Single changes in an antibody Fv against an ATLF-like protein

The target is an ATLF-like domain-containing protein from Bacillota, possibly just one domain of it, and its residues carry no prefix: MNRILKIHPPILYSLVDKGGKIKLITTNITGDPLYSHLKGKTPRGWEGTNLTWDDIPGIGGQTVLVRIGYSNSGKGHSSHNLELHETAHAIDSYVFDDISQSYEFIKIKEKEKKNLFGDNTYFDYNEEYFAEIFTMYYLNESTYKQLKENAPESFQFIKSLPNRI

The starting Fv, with heavy (H:) and light (L:) chains each numbered sequentially: VH: EVQLVESGPGLVKPSETLSLTCTVSRFYVTALDWTWIRQPPGKGLEWIGGIRNDGSTDYSSWAKSRVTISVDTSKNQFSLKLSSVTAADTAVYYCARLKRPRGQPPGYIYLWGQGTLVTVSS VL: DIQMTQSPSSLSASVGDRVTITCQSIKSVSIYGLGWYQQKPGKAPKLLIYEAKYLESGVPSRFSGSGSGTDFTLTISSLQPEDFATYYCAGTFGDTLIVTFGQGTKVEIK

Predicted complex (target, then binder):
């Protein structure tokens, strides 16, 4: 929760104004009534695995769910921080109207994605690249610097978001 | 500001094919999900079909035999073709953007084009 | 095909009135695929309520949505002159792109 409070306040205000919530859970996300319809279903990008939404420790819908104890990388996800990443999905969709799918953003991603994530095809998904660079911007000094140095247009894009509200 | 613009002939002869295009701005046509809706004069809204970002389609039951929705990535357009038209196909035709909530089943119609009237007449 | 039925098909009301429009389906509709749309004459529809209950940006707070399963409601708490329009519900079903509209409800000035 403290990491989410580092997000630029106008962005957080807009998310809350659109009914955004963040819920910490102790079980899997499909055990929550809001997402029980995802039981047994494979998330986009996980085809060819035996994993389903039942195995995923967070989701960035309008109510963001984050499983307690799964914040750090390697805890059932590959993000630098689960709660920031899933909150960023909600911000993308509800505050900025799927801005991760815009020309402007996709051109930046195509130019800079490899600099940050190499050949990791999960970040070929526009919204996943958005959520992860958003996470890097707000998480800590080390990730902020990595973003700024290795993906300067991505950095400037995230920095500009408060001006786009 | 404007994302969707319908274009095509306003008059189509019976038995011919109605052909409309929707030009998408600010978003690659392959990035999102799109749909076509129509409204006969004085009547309600009628869903025709849609196309996903991966190119797969769904059609209403009445449309399956006569309708094709497709994408032209080079022009950043998606299109509607309705074959063998009759006077009953006279309507305002809307292209629209679908929004799929993350982790959820199919979404809702988020943004509508302005609509274009197509009249089927001799 | 799945059908959505709106009630009433038309109504007359005065400015300040509370207006309630219902939408019913024979099959369960996911709240995440349930939208309410407003259409004024000669204009394209616009989204008012998404995911059954959330206001789209710029929509006045006098609009609200509720319901789940097969029964959904749009409420206008105090009708304003700009609210005289036709209202549609639309639902989606399963993992398809298929959208089903209600037949519409025309709200007219009394």
């Amino acid at each position: 929760m403290n990491r989410i409070l580092k997000i630029h306040p106008p962005i957080l205000y807009s998310l809350v104004d659109k009914g955004g919530k963040i819920k910490l859970i102790t079980t899997n996300i499909t055990g929550d009534p809001l997402y029980s319809h995802l039981k047994g279903k494979t998330p986009r990008g996980w085809e060819g695995t035996n994993l389903t939404w039942d195995d995923i420790p967070g989701i960035g819908g309008q109510t963001v769910l984050v499983r307690i104890g799964y914040s750090n990388s390697g805890k059932g996800h590959s993000s630098h921080n689960l709660e920031l990443h899933e909150t960023a999905h909600a911000i993308d969709s509800y505050v900025f109207d799927d801005i991760s799918q815009s020309y402007e953003f996709i051109k930046i991603k195509e130019k800079e994605k490899k600099n940050l994530f190499g050949d990791n095809t999960y970040f070929d998904y526009n919204e996943e690249y958005f959520a992860e660079i958003f996470t890097m911007y707000y998480l800590n000094e080390s990730t902020y610097k990595q973003l700024k140095e290795n993906a300067p247009e991505s950095f400037q894009f995230i920095k500009s978001l408060p001006n786009r509200i | 500001e404007v994302q969707l613009v319908e274009s095509g002939p306003g008059l189509v002869k019976p038995s011919e094919t109605l052909s409309l295009t929707c030009t998408v701005s600010r978003f690659y046509v392959t990035a999102l999900d799109w749909t076509w809706i129509r409204q006969p004069p004085g009547k309600g809204l009628e869903w025709i079909g849609g196309i996903r970002n991966d190119g797969s389609t769904d059609y209403s039951s009445w449309a399956k035999s006569r309708v094709t929705i497709s994408v032209d990535t080079s022009k950043n357009q998606f299109s509607l073709k309705l074959s063998s038209v009759t006077a009953a196909d006279t309507a305002v035709y809307y292209c629209a953007r679908l929004k799929r909530p993350r982790g959820q089943p199919p979404g809702y119609i988020y943004l509508w084009g302005q609509g274009t009237l197509v009249t089927v007449s001799s | 095909d799945i059908q959505m039925t709106q009630s009433p098909s038309s109504l007359s009301a005065s400015v300040g009135d509370r207006v309630t429009i219902t939408c019913q389906s024979i099959k369960s509709v996911s709240i995440y695929g349930l939208g309410w749309y407003q259409q004024k004459p000669g204009k394209a529809p616009k989204l008012l309520i998404y995911e059954a209950k959330y206001l789209e940006s710029g929509v006045p707070s006098r609009f609200s949505g509720s319901g789940s399963g097969t029964d959904f409601t749009l409420t206008i708490s105090s009708l304003q002159p700009e609210d005289f329009a036709t209202y549609y519900c639309a639902g989606t079903f399963g993992d398809t792109l298929i959208v089903t509209f209600g037949q519409g409800t025309k709200v007219e000035i009394k």

All the structures and binding effects described here were computed, and none was measured.

Mutant 1. Changing H:Ala31 to Leu, in CDR-H1, left predicted affinity about where it was. The alanine had rested against the target's Gln101, whereas the larger leucine only grazed Gln101, Ile106 and Asn126. Elsewhere, H:Gln104 gained a hydrogen bond to the Leu34 backbone. The extra bulk apparently found no snug place to sit, and the starting design remained the running best.

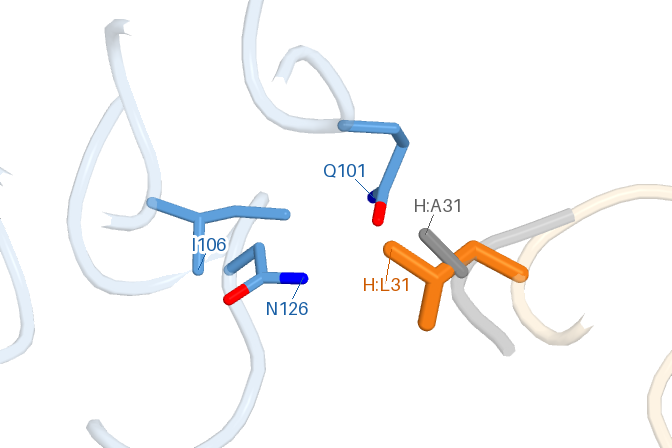
H:Ala31 to Leu beside Gln101, Ile106 and Asn126, with the old side chain in gray, the new one in orange and target residues in blue. Each close-up shows one of several predicted models, with close polar atoms joined by dashes; the text counts only contacts that most of the models share.

Mutant 2. H:Arg26 to Leu, also in CDR-H1, was computed to be neutral. Both residues made the same backbone-to-backbone hydrogen bond with the target's Tyr103. A main-chain contact can survive a very different side chain, which probably explains why removing a charge mattered so little. We kept the arginine.

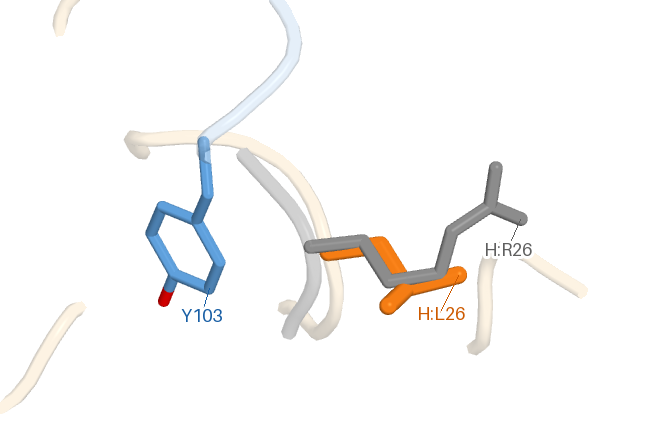
H:Arg26 to Leu, shown with the target's Tyr103.

Mutant 3. In the light-chain framework, L:Tyr50 to Phe brought neither a predicted gain nor a loss. The tyrosine had lain against Tyr94, and the phenylalanine held that contact while also reaching Gln62. H:Arg102, meanwhile, picked up a salt bridge with Glu86. The hydroxyl seemed dispensable in this setting, but removing it earned nothing, so the change was dropped.

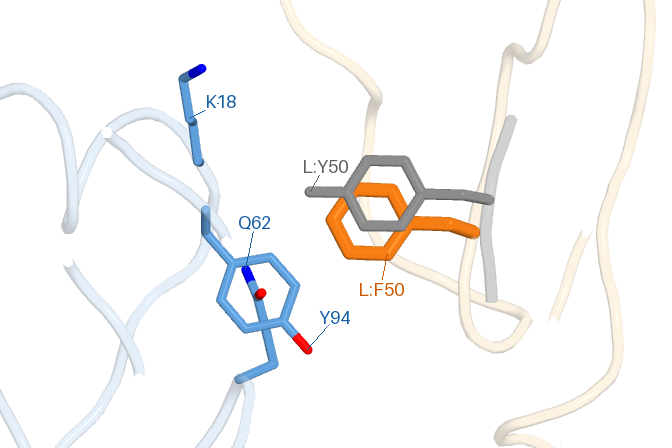
L:Tyr50 to Phe, with the target's Lys18, Gln62 and Tyr94.

Mutant 4. H:Pro101 to Val, in CDR-H3, was expected neither to help nor to hurt. The proline had merely brushed Tyr94. Valine settled against both Tyr94 and Gly61, and L:Glu51 also packed against Tyr94. The contacts did not explain why this added packing went unrewarded. The running best stayed as it was.

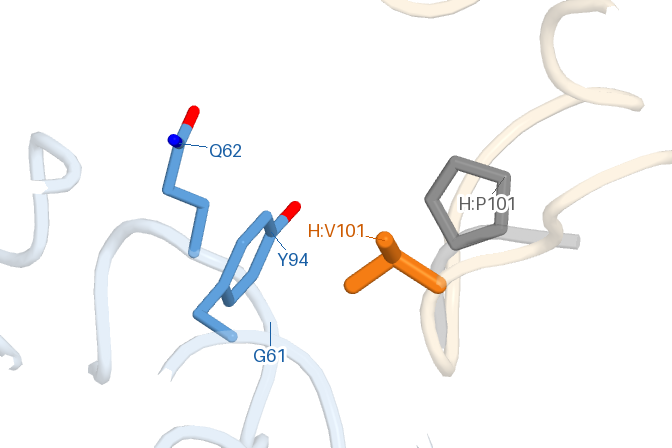
H:Pro101 to Val near the target's Gly61, Gln62 and Tyr94.

Mutant 5. With H:Asp58 to Glu, in CDR-H2, predicted affinity held steady. Neither residue made a lasting contact with the target. The change preserved the charge and added one methylene away from the interface, so there was presumably little for the target to notice. It was not carried forward.

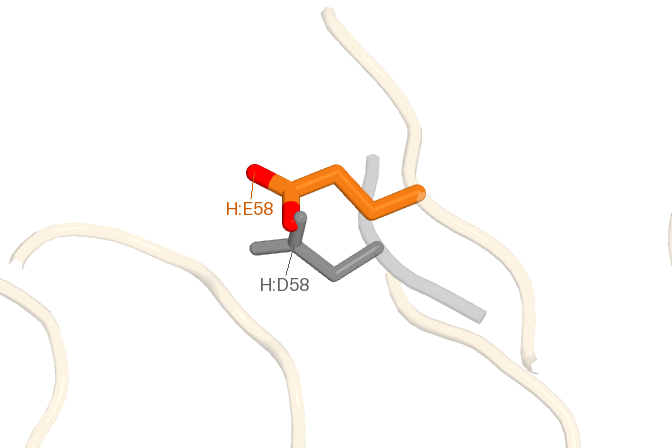
H:Asp58 to Glu, with no target residue close enough to be drawn.

Mutant 6. L:Tyr32 to Val, in CDR-L1, made no appreciable difference to predicted binding. The tyrosine's hydrogen bond to the Leu34 backbone gave way to valine packing against His37. L:Ser30 also met His37, H:Gln104 leaned on Trp53, and H:Arg102 paired with Glu86. These new contacts may have offset the lost bond, and the tyrosine stayed.

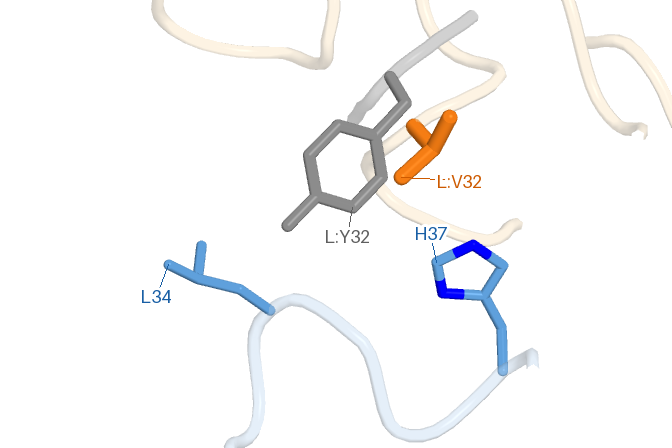
L:Tyr32 to Val beside the target's Leu34 and His37.

Mutant 7. H:Gly103 to Gln, in CDR-H3, was computed to be roughly even with the running best. The glycine had formed a backbone hydrogen bond with His37. Glutamine lost that bond and laid its side chain against Trp53. So there was room for a side chain, but one contact seemed simply to replace another, and we did not keep it.

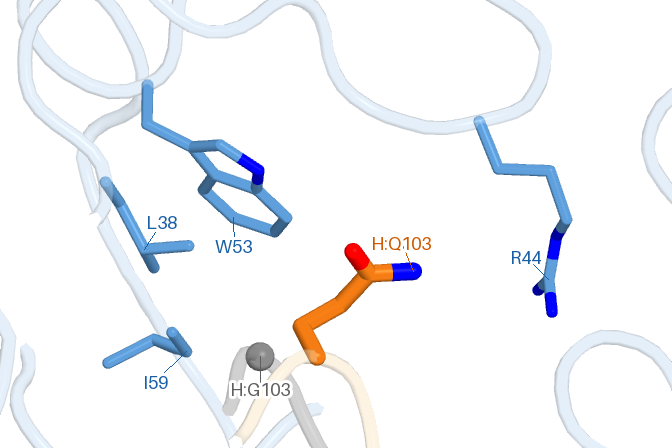
H:Gly103 to Gln among the target's Leu38, Arg44, Trp53 and Ile59.

Mutant 8. H:Arg102 to Gly, also in CDR-H3, was a predicted loss. The arginine had packed against Gly60 and His89, hydrogen-bonded to His89 and formed a salt bridge with Glu128, although it sat near the like-charged Arg44. Glycine only skimmed Gly60 and Ser93. Elsewhere, H:Pro105 gained a backbone hydrogen bond to His37 and L:Glu51 packed against Tyr94, while L:Lys53 came close to another positive charge, Lys21. The long side chain's contacts were probably worth more than relief from Arg44, and glycine may also have loosened the loop. The arginine stayed.

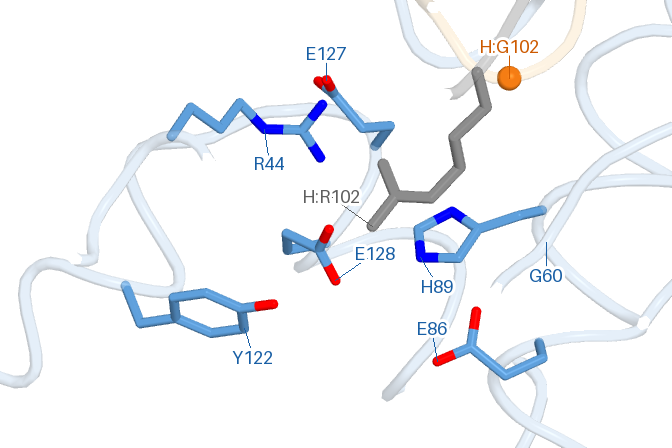
H:Arg102 to Gly, with target residues including Arg44, Gly60, Glu86, His89 and Glu128.

Mutant 9. Back in CDR-H1, H:Phe27 to Gln was computed to be unfavorable. The phenyl ring had rested on Gln101 and Ser102, in a target loop. The glutamine could not be placed with confidence, so its contacts were unknown. Losing a flat, nonpolar packing surface was a plausible cause, though only an inference. We retained the phenylalanine.

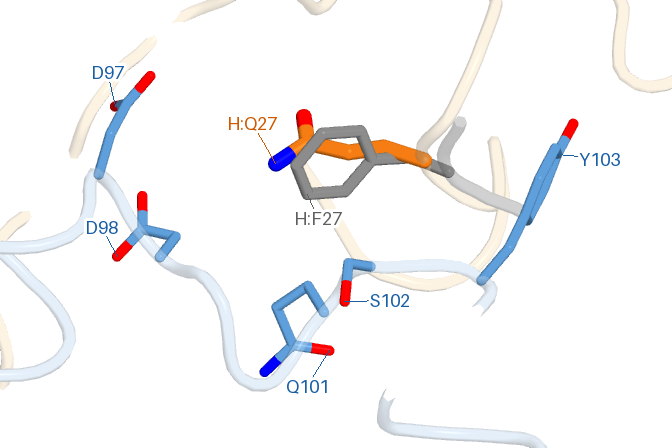
H:Phe27 to Gln, with the target's Asp97, Asp98, Gln101, Ser102 and Tyr103.

Mutant 10. For H:Gly103 to Thr, predicted affinity neither rose nor fell appreciably. Threonine touched the hydrophobic side chains of Tyr35, Leu38 and Ile59, but like glutamine it gave up the backbone hydrogen bond to His37. Again, new packing may only have paid for the missing bond. The running best was unchanged.

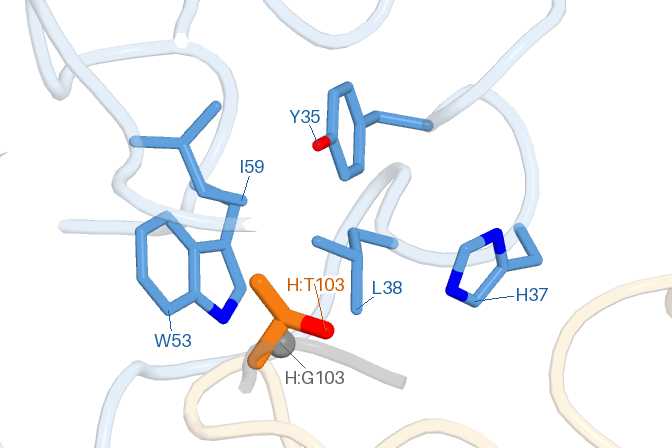
H:Gly103 to Thr among the target's Tyr35, His37, Leu38, Trp53 and Ile59.

Mutant 11. Next door, H:Gln104 to Ile came out level in predicted affinity. Glutamine had lain against Tyr35 and hydrogen-bonded to His37, while isoleucine packed instead against Leu38, Trp53 and Ile59. H:Pro105 gained a backbone hydrogen bond to His37, and H:Arg102 a salt bridge with Glu86. A nonpolar side chain suited those new neighbors, but apparently no better than glutamine had suited the old ones. The change was set aside.

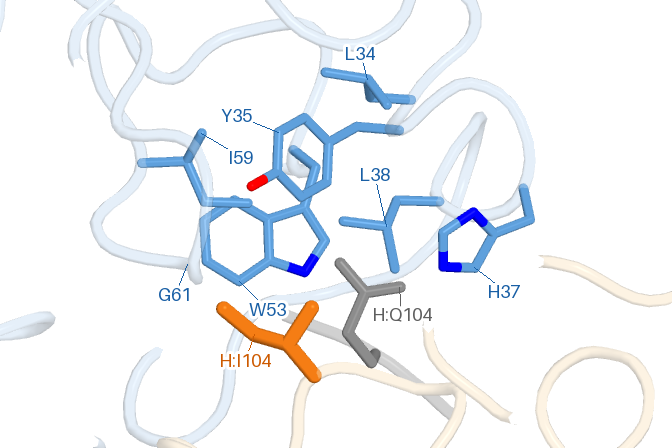
H:Gln104 to Ile, with target residues including Tyr35, His37, Leu38, Trp53 and Ile59.

Mutant 12. L:Tyr32 to Leu was expected to have little effect on binding. Leucine gave up the hydrogen bond to the Leu34 backbone and nestled against Tyr35 and His37. L:Ile31 came to rest on Leu34, and the bridge from H:Arg102 to Glu86 appeared again. Together with the valine result, this suggested a position that tolerated either hydrogen bonding or aliphatic packing. We stayed with tyrosine.

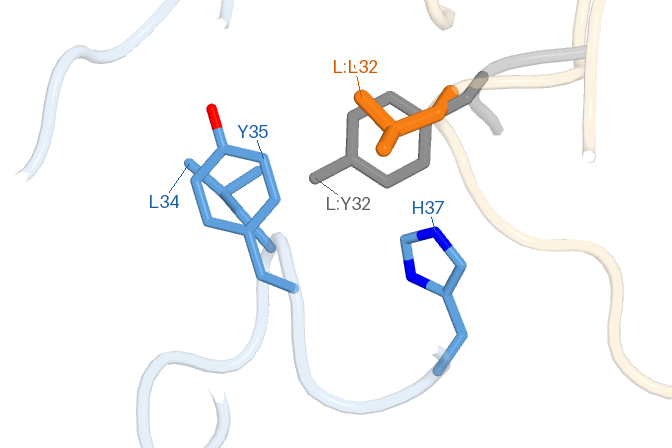
L:Tyr32 to Leu beside the target's Leu34, Tyr35 and His37.

Mutant 13. In CDR-L2, L:Tyr54 to Pro was computed to be neutral. The tyrosine had packed against Gln62, and proline made only glancing contact with Gln62 and Lys18. Since the whole ring could go without an evident cost, its contact probably contributed little. The running best stood.

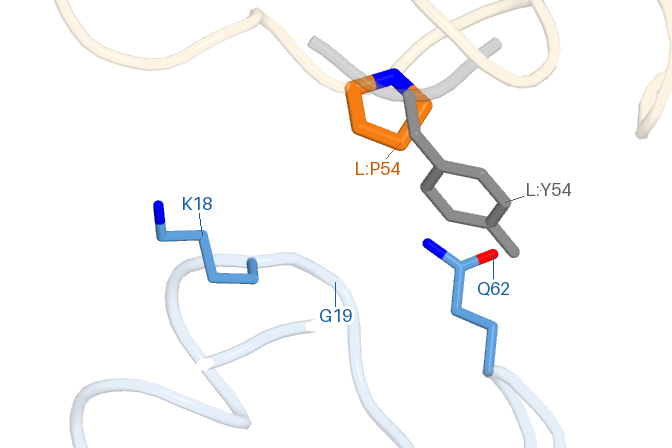
L:Tyr54 to Pro near the target's Lys18, Gly19 and Gln62.

Mutant 14. L:Tyr54 to Phe left predicted affinity essentially unchanged. The ring stayed on Gln62 and also reached Gly19, while L:Glu51 packed against Tyr94. With tyrosine, proline and phenylalanine all faring alike, the target seemed fairly indifferent to this side chain. The starting design was still the running best.

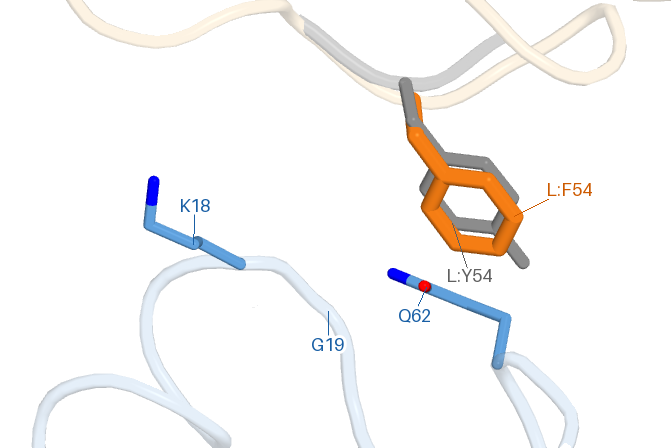
L:Tyr54 to Phe, with the target's Lys18, Gly19 and Gln62.

Mutant 15. H:Tyr110 to Arg, in CDR-H3, was a predicted gain. The tyrosine had packed against Asp97 and hydrogen-bonded to it, and arginine formed a salt bridge with that same residue. H:Gln104 also bonded to the Leu34 backbone, but that had happened in mutant 1 without benefit. The likelier cause was charge: Asp97 and Asp98 formed an acidic patch in a target loop, already engaged by H:Arg97 and H:Lys99, and a cation appeared to suit it better than a neutral hydroxyl. This mutant became the running best.

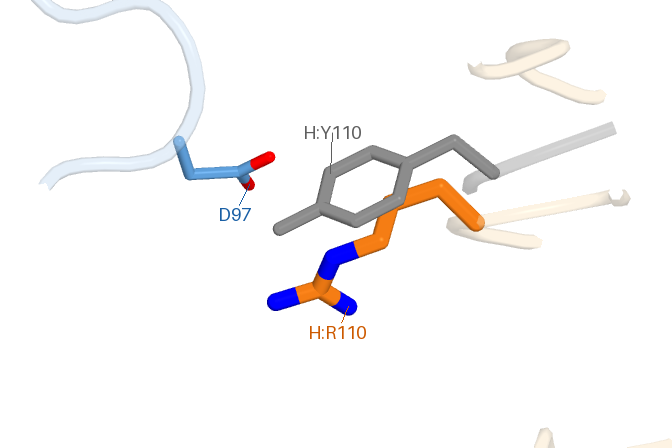
H:Tyr110 to Arg, shown with the target's Asp97.

Mutant 16. H:Gly103 to Phe, made with H:Arg110 in place, produced a large predicted gain over the running best. The ring packed against Tyr35, Leu38, Trp53, Ile59, Gly60 and Gly61, and the backbone hydrogen bond to His37 survived. H:Lys99 added a hydrogen bond to Ser93. H:Arg102 moved away from Arg44, packed against Ser93, and exchanged its packing on Gly60 for a bond to that residue's backbone, while H:Leu32 lost touch with Gln101. Glutamine and threonine had each reached only part of this hydrophobic pocket and lost the His37 bond, although both were tried without H:Arg110. Phenylalanine probably did better because it filled the pocket while keeping that bond. We carried it forward.

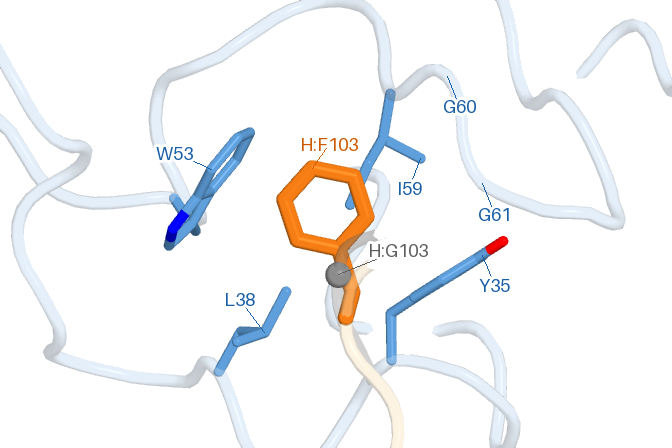
H:Gly103 to Phe among the target's Tyr35, Leu38, Trp53, Ile59, Gly60 and Gly61.

The best design overall combined H:Tyr110 to Arg with H:Gly103 to Phe. Its predicted affinity was far above that of the start, and its interface was modelled with confidence: VH: EVQLVESGPGLVKPSETLSLTCTVSRFYVTALDWTWIRQPPGKGLEWIGGIRNDGSTDYSSWAKSRVTISVDTSKNQFSLKLSSVTAADTAVYYCARLKRPRFQPPGYIRLWGQGTLVTVSS VL: DIQMTQSPSSLSASVGDRVTITCQSIKSVSIYGLGWYQQKPGKAPKLLIYEAKYLESGVPSRFSGSGSGTDFTLTISSLQPEDFATYYCAGTFGDTLIVTFGQGTKVEIK

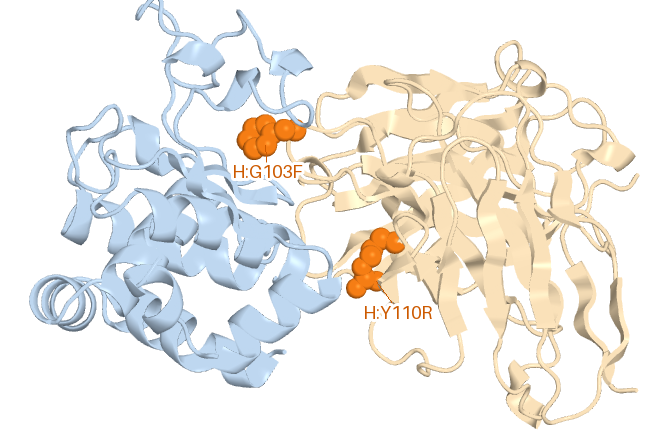
The whole final complex, with the target in pale blue, the binder in pale orange and the side chains that differ from the start as orange spheres.

So what did this target want from a binder? Above all, the predictions favored a large aromatic side chain at H:103, filling the pocket around Tyr35, Leu38, Trp53 and Ile59 with its backbone still bonded to His37. They also favored positive charge facing Asp97 and Asp98, where H:Arg110 joined H:Arg97 and H:Lys99. Arginine was worth keeping at H:102, where in the final model it lay against the helical residues His89 and Ser93. So was the ring of H:Phe27 on Gln101 and Ser102, next to H:Tyr28 on the target's Tyr103 and Ile106.

The predictions argued against stripping H:102 down to glycine or replacing the ring at H:27 with glutamine. They offered no reward for polar side chains at H:103 that sacrificed the His37 bond, nor for the changes tried in the light chain and at H:26, H:31, H:58, H:101 and H:104. Extra contacts alone were often not enough. What the predictions favored was a side chain matched to its site, hydrophobic and large enough for the pocket, or positively charged for the acidic loop.